# Nanobody changes at the RusA interface

The target is RusA, a crossover junction endodeoxyribonuclease from Gammaproteobacteria that resolves Holliday junctions in DNA.

Target sequence: MYRLVLPFPPSNNTYYRHVDNKVVLSKKGRLYKADVAKVLESYGYARLMIDKPVICRLELYRPDKKKKWDSDNYFKGVYDSLSHAGFWVDDHLVVESQARKMEPDGLGRVVVNVDYDMGNTF

Starting nanobody (VHH): QVQLVESGGGLVQAGDSLRLSCAASGRTYLLQAMAWFRQAPGKEREFVAAIDLFDGSTYYADSVRGRFTISKDNAKNTVNLRMNSLKSEDTAIYYCAAGLPPITDISTLEAKMDYWGQGTQVTVSS

Modelled complex:
């Protein structure tokens, strides 16, 4: 089981932008990816390279008091940034994803809980 | 890019109280731990107090337990050290430090601090 505290991510449609028939990483996306890499180095997880199926659960603490928002819009930035940082080999290893809205407390963040999949054979 | 600025140091008498503040600016959303360290002339820098910025857990060196209180302000990005019953042996430069990883072990905490302030002098006269 792994538990990471990362910066609150940009939404999926803010992490990428479309420019001249290309999909590119936005400025916010580039910053977020760099921030996550720095945090994982500090955790000592930058070369963990998990290569087994996992279950990933996000606990989303908004930095603001926005009341209307979709919890499932935040996976892409987190997963891409973790792959880039060397936490797992590839985010296709995530066999189950959950996101939960948490009560805001003024400290914007996402808590990422990762467990090995214990033989779900469906 | 986090900057830490200490304030509140000065010259006080033994038995007095003093409050140090540490203001963090920049990409403070990365921080998970803040701590105070101190260094007296000719001595190694030593741990004083630390706080987990998310769960609020606090940690103290034995030499200051019961006299010093670390707290985070409701206004984010500020951590305070209230120092009561000051002694001459508390005389030191006090450094604020902040880290990206959570606090797991005090004995390794100094090495895990990613950002440091310039320090503020506290002088306790008898």
């Amino acid at each position: 089981m792994y538990r990471l505290v990362l910066p609150f991510p940009p939404s999926n449609n803010t992490y990428y932008r479309h420019v001249d028939n290309k999909v590119v990483l936005s400025k916010k996306g580039r910053l977020y990816k760099a921030d996550v890499a720095k945090v994982l180095e500090s955790y000592g997880y930058a070369r963990l390279m998990i290569d087994k199926p996992v279950i990933c659960r996000l606990e989303l603490y908004r930095p603001d008091k926005k009341k209307k928002w979709d919890s499932d819009n935040y996976f892409k930035g987190v997963y891409d940034s973790l792959s880039h940082a060397g936490f797992w080999v590839d985010d296709h290893l995530v066999v189950e994803s959950q996101a939960r809205k948490m009560e805001p407390d003024g400290l914007g963040r996402v808590v990422v809980n990762v467990d090995y999949d214990m033989g779900n054979t469906f | 890019q986090v900057q830490l600025v200490e304030s509140g140091g000065g010259l006080v008498q033994a038995g007095d109280s003093l409050r140090l503040s540490c203001a963090a600016s920049g990409r403070t959303y990365l921080l998970q731990a803040m701590a105070w360290f101190r260094q007296a002339p000719g001595k190694e820098r030593e741990f004083v107090a630390a706080i987990d910025l998310f769960d609020g857990s606090t940690y103290y060196a034995d030499s200051v337990r019961g006299r010093f209180t670390i707290s985070k302000d409701n206004a984010k990005n500020t951590v305070n050290l209230r120092m009561n019953s000051l002694k001459s042996e508390d005389t030191a430069i006090y450094y604020c430090a902040a880290g990206l990883p959570p606090i797991t072990d005090i004995s390794t905490l100094e090495a895990k601090m990613d950002y440091w302030g310039q320090g503020t002098q506290v002088t306790v006269s008898s």

Numbering is sequential along each chain, rather than following an antibody scheme. The site on the target spans helical residues L31, D35, K38, V39, S42 and Y43, strand residues V5, L6 and R109, and loop residues P7 and L107. Every structure and outcome described here is computed rather than measured.

In the starting binder, CDR1 residues R27, Y29 and L30 gather around target D35, while binder Q32 reaches target V5 and Y43. F54 in CDR2 rests against target V5, L107 and R109, and CDR3 residues L100, P101 and P102 run along target K38, S42 and Y43. Each variant is made from, and compared with, the best design so far, called the reference. All changes are in the binder.

1. R27D in CDR1 is predicted to impair binding. The arginine forms a salt bridge with target D35, although it also lies near the like charge of target K38. Aspartate is shorter and negative, so it probably trades attraction to D35 for repulsion. The variant cannot be placed reliably on the target, which leaves its new contacts unknown.

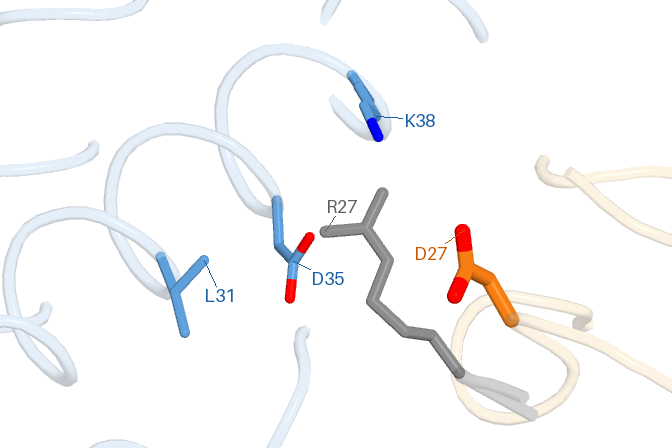
R27D beside target L31, D35 and K38, with the old side chain in gray, the new one in orange and target residues in blue. The close-ups each come from a single predicted structure, whose polar contacts are dashed; only those that persist from model to model count as bonds in the text.

2. L30V and Q32E in CDR1, with F54Q in CDR2, score below the reference. Binder L30 touches target P7 and D35, Q32 hydrogen-bonds to target Y43 and the V5 backbone, and F54 covers target V5, L107 and R109. The variant has no dependable bound model. Glutamate lacks the amide's hydrogen-bond donor and the other changes remove nonpolar surface, so any of them could contribute.

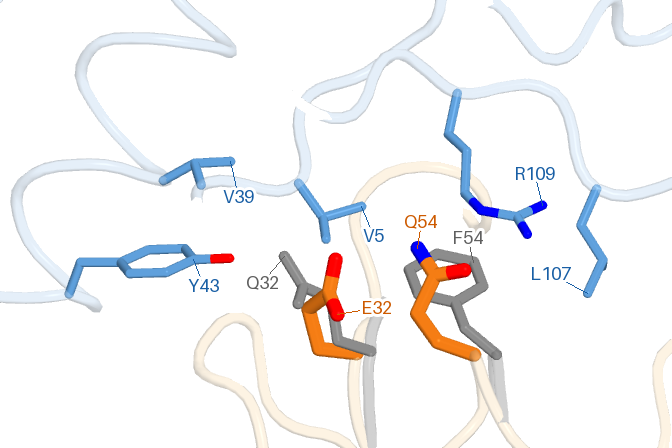
Q32E and F54Q, overlaid on the reference pose, with target V5, Y43, L107 and R109.

3. P101A in CDR3 is predicted to improve binding greatly. Proline touches only target S42, whereas alanine lies against both S42 and Y43. Removing the proline ring may let the loop settle closer to the helix, with a methyl group small enough to fit beside the tyrosine. This variant becomes the reference, and A101 is carried forward.

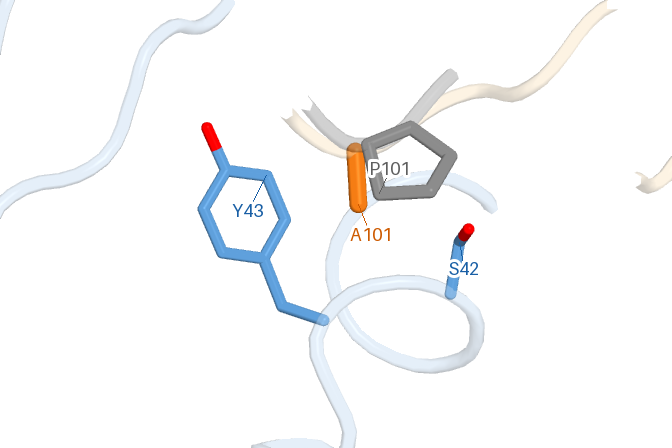
P101A with target S42 and Y43.

4. Y29Q in CDR1 is predicted to be deleterious. The tyrosine lies against target P7 and D35 and hydrogen-bonds to D35, while glutamine holds no consistent contact. Binder R27 also ceases to sit near target K38. Glutamine can donate a hydrogen bond, but it probably lacks the reach and flat surface that let tyrosine engage both a proline and a carboxylate.

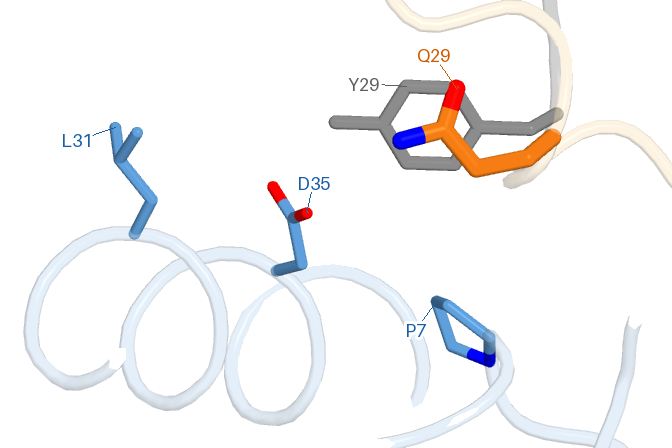
Y29Q with target P7, L31 and D35.

5. A101P, A111K and D114N, all in CDR3, score far below the reference. Proline at 101 keeps target S42 but loses Y43, and N114 drops the hydrogen bond that D114 makes to target S42. Position 111 has no lasting contact as either residue. The proline is the likeliest cause because it reverses variant 3, though the changes are not separated here.

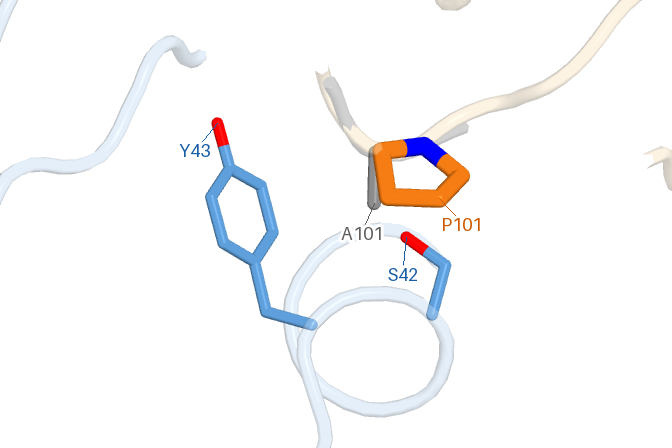
A101P with target S42 and Y43.

6. Q32N in CDR1, combined with A101P and D114N in CDR3, is predicted to impair binding severely. The shorter N32 still touches target V5 but loses the hydrogen bonds to its backbone and to target Y43, suggesting that the amide needs glutamine's length. P101 again loses Y43, while N114 keeps the bond to target S42. The wider interface shifts too: binder F54 leaves target V5 and L107 for Y61, binder L30 leaves target P7, and binder P102 gains target V5.

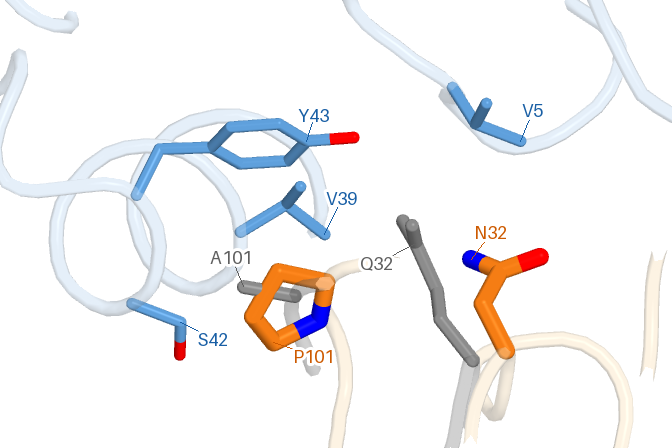
Q32N and A101P with target V5, V39, S42 and Y43.

7. L100Y in CDR3 is predicted to be strongly deleterious. Tyrosine retains leucine's contacts with target K38 and S42 and adds V39. In CDR1, however, Q32 loses its hydrogen bond to the target V5 backbone, Y29 stops resting against target D35, and R27 moves away from target K38. The larger ring may tilt the binder, gaining local contact at CDR1's expense.

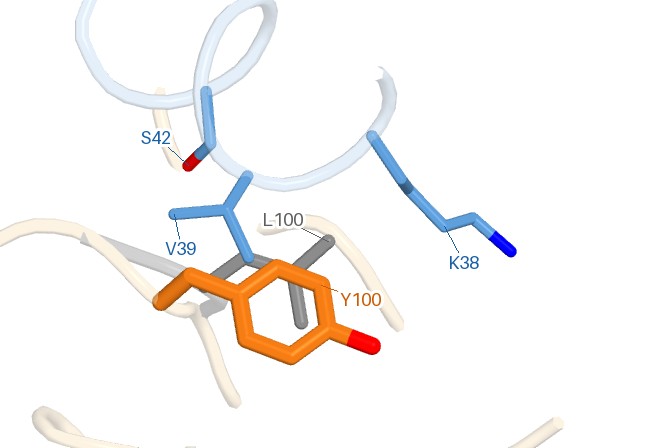
L100Y with target K38, V39 and S42.

8. With A101P, P102I and E110R in CDR3, the design scores far below the reference. Here P101 touches both target S42 and Y43, I102 adds target V5 to the Y43 contact, and position 110 stays without a regular partner. Binder Y29 loses its packing against target D35, and binder R27 draws away from target K38. The local contacts do not explain so large a drop, although variant 3 makes the restored proline a suspect.

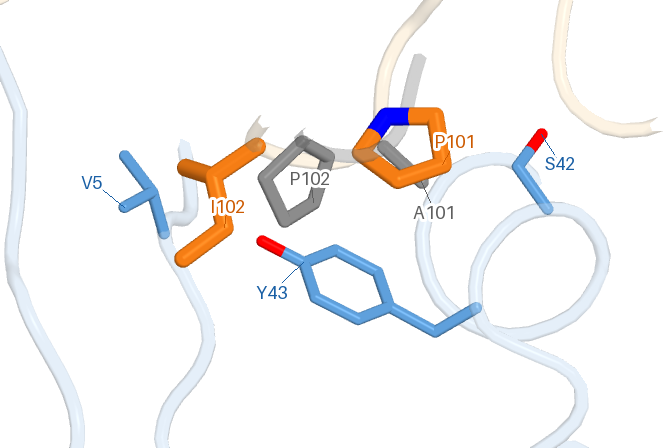
A101P and P102I with target V5, S42 and Y43.

9. L30T in CDR1, with A101E and P102G in CDR3, is predicted to impair binding greatly. In the reference, binder L30 meets target P7 and D35, and the CDR3 pair covers target S42 and Y43. No trustworthy bound arrangement emerges for the variant. Lost nonpolar surface, a charge in alanine's place and a loop loosened by glycine are all plausible causes.

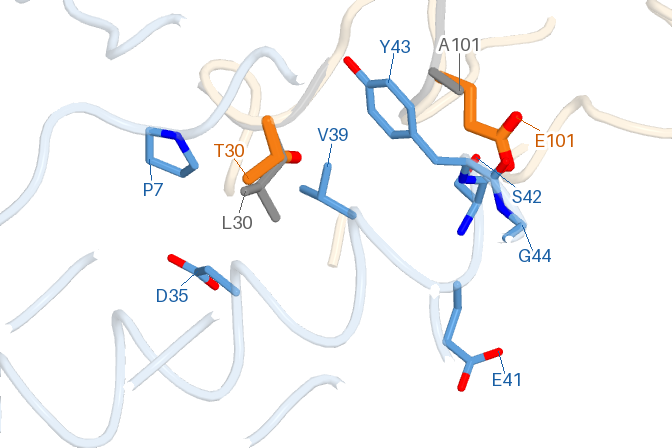
L30T and A101E, overlaid on the reference pose, with target residues including P7, D35, S42 and Y43.

10. L100I in CDR3 scores far below the reference. Isoleucine touches target K38 and S42 just as leucine does, but other binder residues suffer: A101 loses target Y43, D114 loses its hydrogen bond to target S42, and Y29 no longer lies against target D35. Branching next to the backbone may displace the loop. Together with L100Y, this suggests that the position depends on leucine's particular shape.

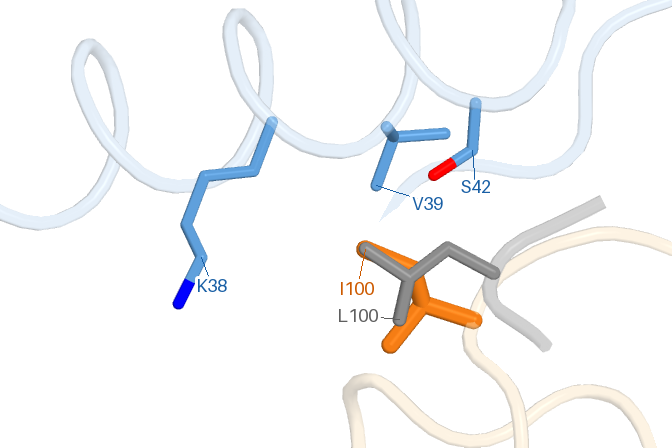
L100I with target K38, V39 and S42.

11. L30Y in CDR1 is predicted to be highly deleterious. Tyrosine keeps leucine's contacts with target P7 and D35 and extends to V39. Its binder neighbor Y29 loses its packing against target D35, and R27 shifts away from target K38. An aromatic ring probably crowds this part of the loop, so reaching more of the target need not mean a better fit.

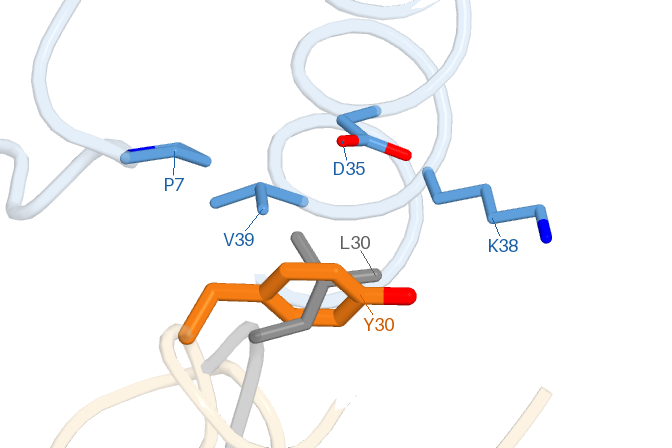
L30Y with target P7, D35, K38 and V39.

12. L30Y in CDR1, L53Y in CDR2 and A101G in CDR3 together score far below the reference. Y30 retains target P7 and D35, and position 53 only grazes target L107 before and after. G101 loses target Y43 and keeps just a faint contact with S42, suggesting that alanine's methyl group is useful. Since L30Y alone does poorly, glycine's share of the drop is uncertain.

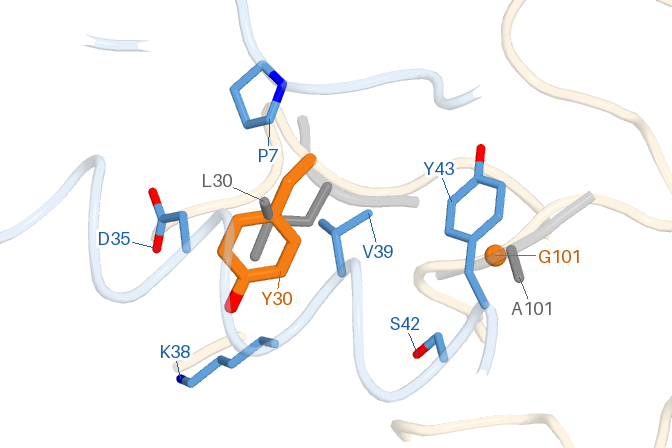
L30Y and A101G with target residues including P7, D35, S42 and Y43.

13. Y29N and L30Y in CDR1, with D114E in CDR3, are predicted to impair binding sharply. N29 still touches target P7 but loses both the packing and the hydrogen bond at D35, while Y30 adds target V39. E114 exchanges the hydrogen bond to target S42 for a glancing contact with K38, and binder R27 moves away from that lysine. Variants 4 and 11 suggest that the CDR1 changes could account for much of the loss.

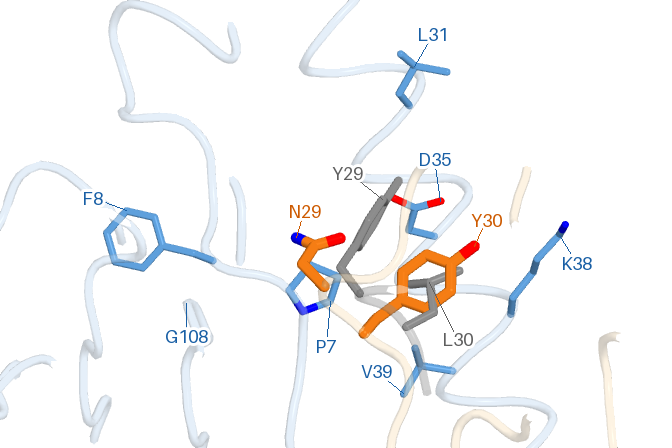
Y29N and L30Y with target residues including P7, L31, D35 and V39.

14. L30I in CDR1, D52E in CDR2 and P102I in CDR3 together score above the reference. I30 keeps target D35 but gives up P7, and position 52 has no stable contact either way. I102 stays against target Y43 and adds a backbone hydrogen bond to it. Replacing proline frees a backbone NH, which may explain the gain, but no change is isolated and P102I also occurs in variant 8. All three changes enter the new reference.

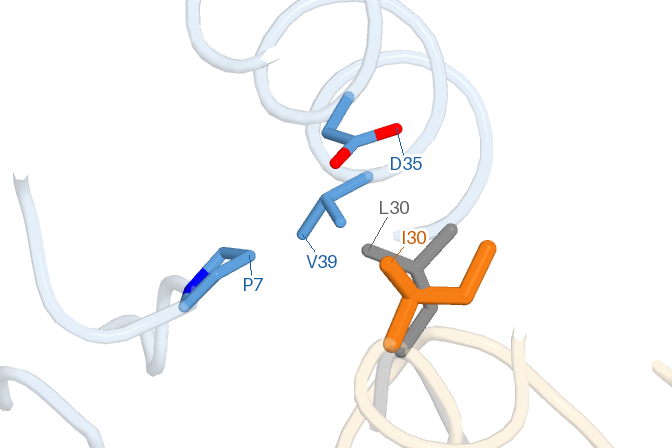
L30I with target P7, D35 and V39.

15. D114Y in CDR3 is predicted to be beneficial. Aspartate hydrogen-bonds to target S42, whereas tyrosine only brushes target K38 and S42, so the contacts do not readily explain the gain. Removing a charge from the interface edge might lower the cost of shedding water. The hydrogen bond appears dispensable, and Y114 is carried into the reference.

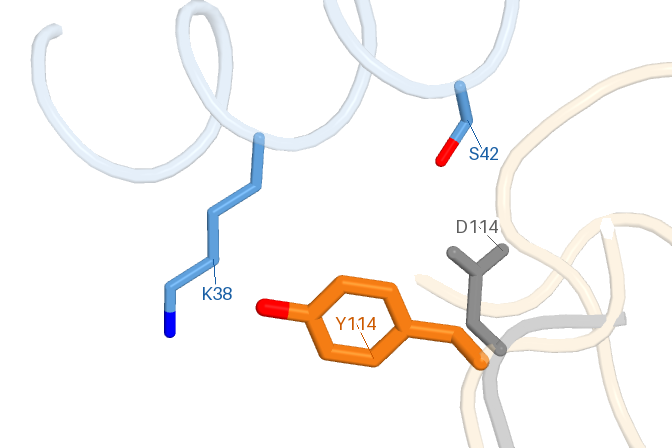
D114Y with target K38 and S42.

16. Y29H and Q32V in CDR1, with I102W in CDR3, are predicted to be strongly deleterious. H29 preserves the contact with target P7 and the hydrogen bond to D35, though binder R27 moves away from target K38. V32 touches only target V5 and cannot make glutamine's side-chain hydrogen bonds. W102 spreads across target R3, V5 and Y43 but loses the backbone bond to Y43. The lost polar contacts probably outweigh the added surface.

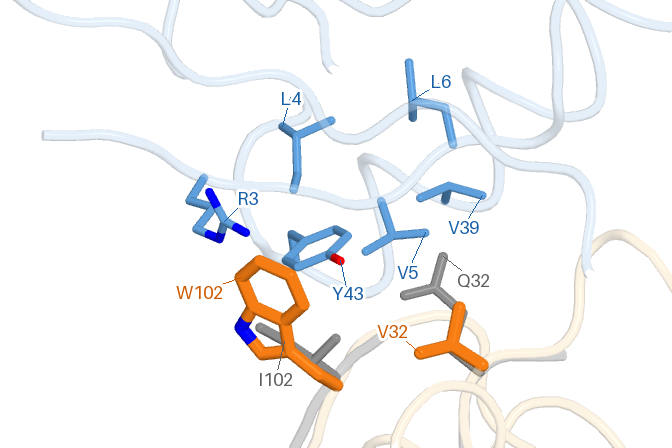
Q32V and I102W with target residues including R3, V5, V39 and Y43.

The best design is variant 15, which carries L30I, D52E, P101A, P102I and D114Y. It scores far above the starting nanobody, and its interface is predicted with confidence.

Final sequence: QVQLVESGGGLVQAGDSLRLSCAASGRTYILQAMAWFRQAPGKEREFVAAIELFDGSTYYADSVRGRFTISKDNAKNTVNLRMNSLKSEDTAIYYCAAGLAIITDISTLEAKMYYWGQGTQVTVSS

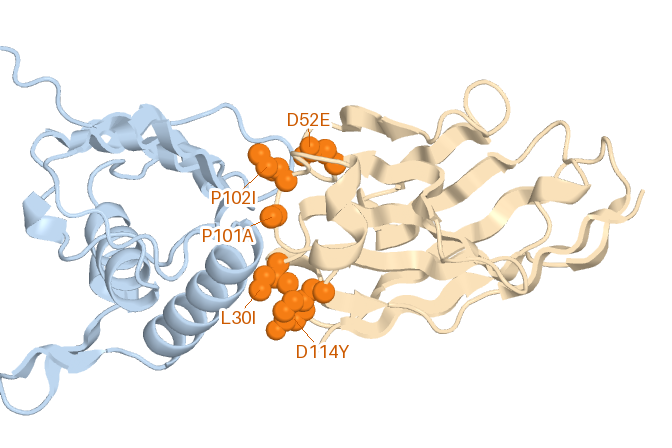
The final complex, with the target in pale blue, the binder in pale orange and side chains that differ from the start as orange spheres.

In CDR1, the predictions favor a positive R27 and an aromatic hydrogen-bond donor, Y29, both directed at target D35. They also favor a medium-sized aliphatic residue at 30, where the final isoleucine meets target D35 and V39, and glutamine at 32 to link the target V5 backbone with Y43. Binder F54 covers target V5, L107 and R109, with framework N74 also touching L107. Positions 32 and 54 change only in combinations, so their preferences are less certain.

In CDR3, the predictions favor a close aliphatic fit to the helix: leucine at 100 against target K38 and V39, alanine at 101 against target S42 and Y43, and probably isoleucine at 102 with its backbone bond to Y43. Tyrosine is preferred to aspartate at the peripheral position 114. The changes to avoid are charge reversal at 27, loss of the ring at 29, tyrosine at 30 or 100, isoleucine at 100 and proline at 101, along with added bulk that gains contact while disturbing CDR1.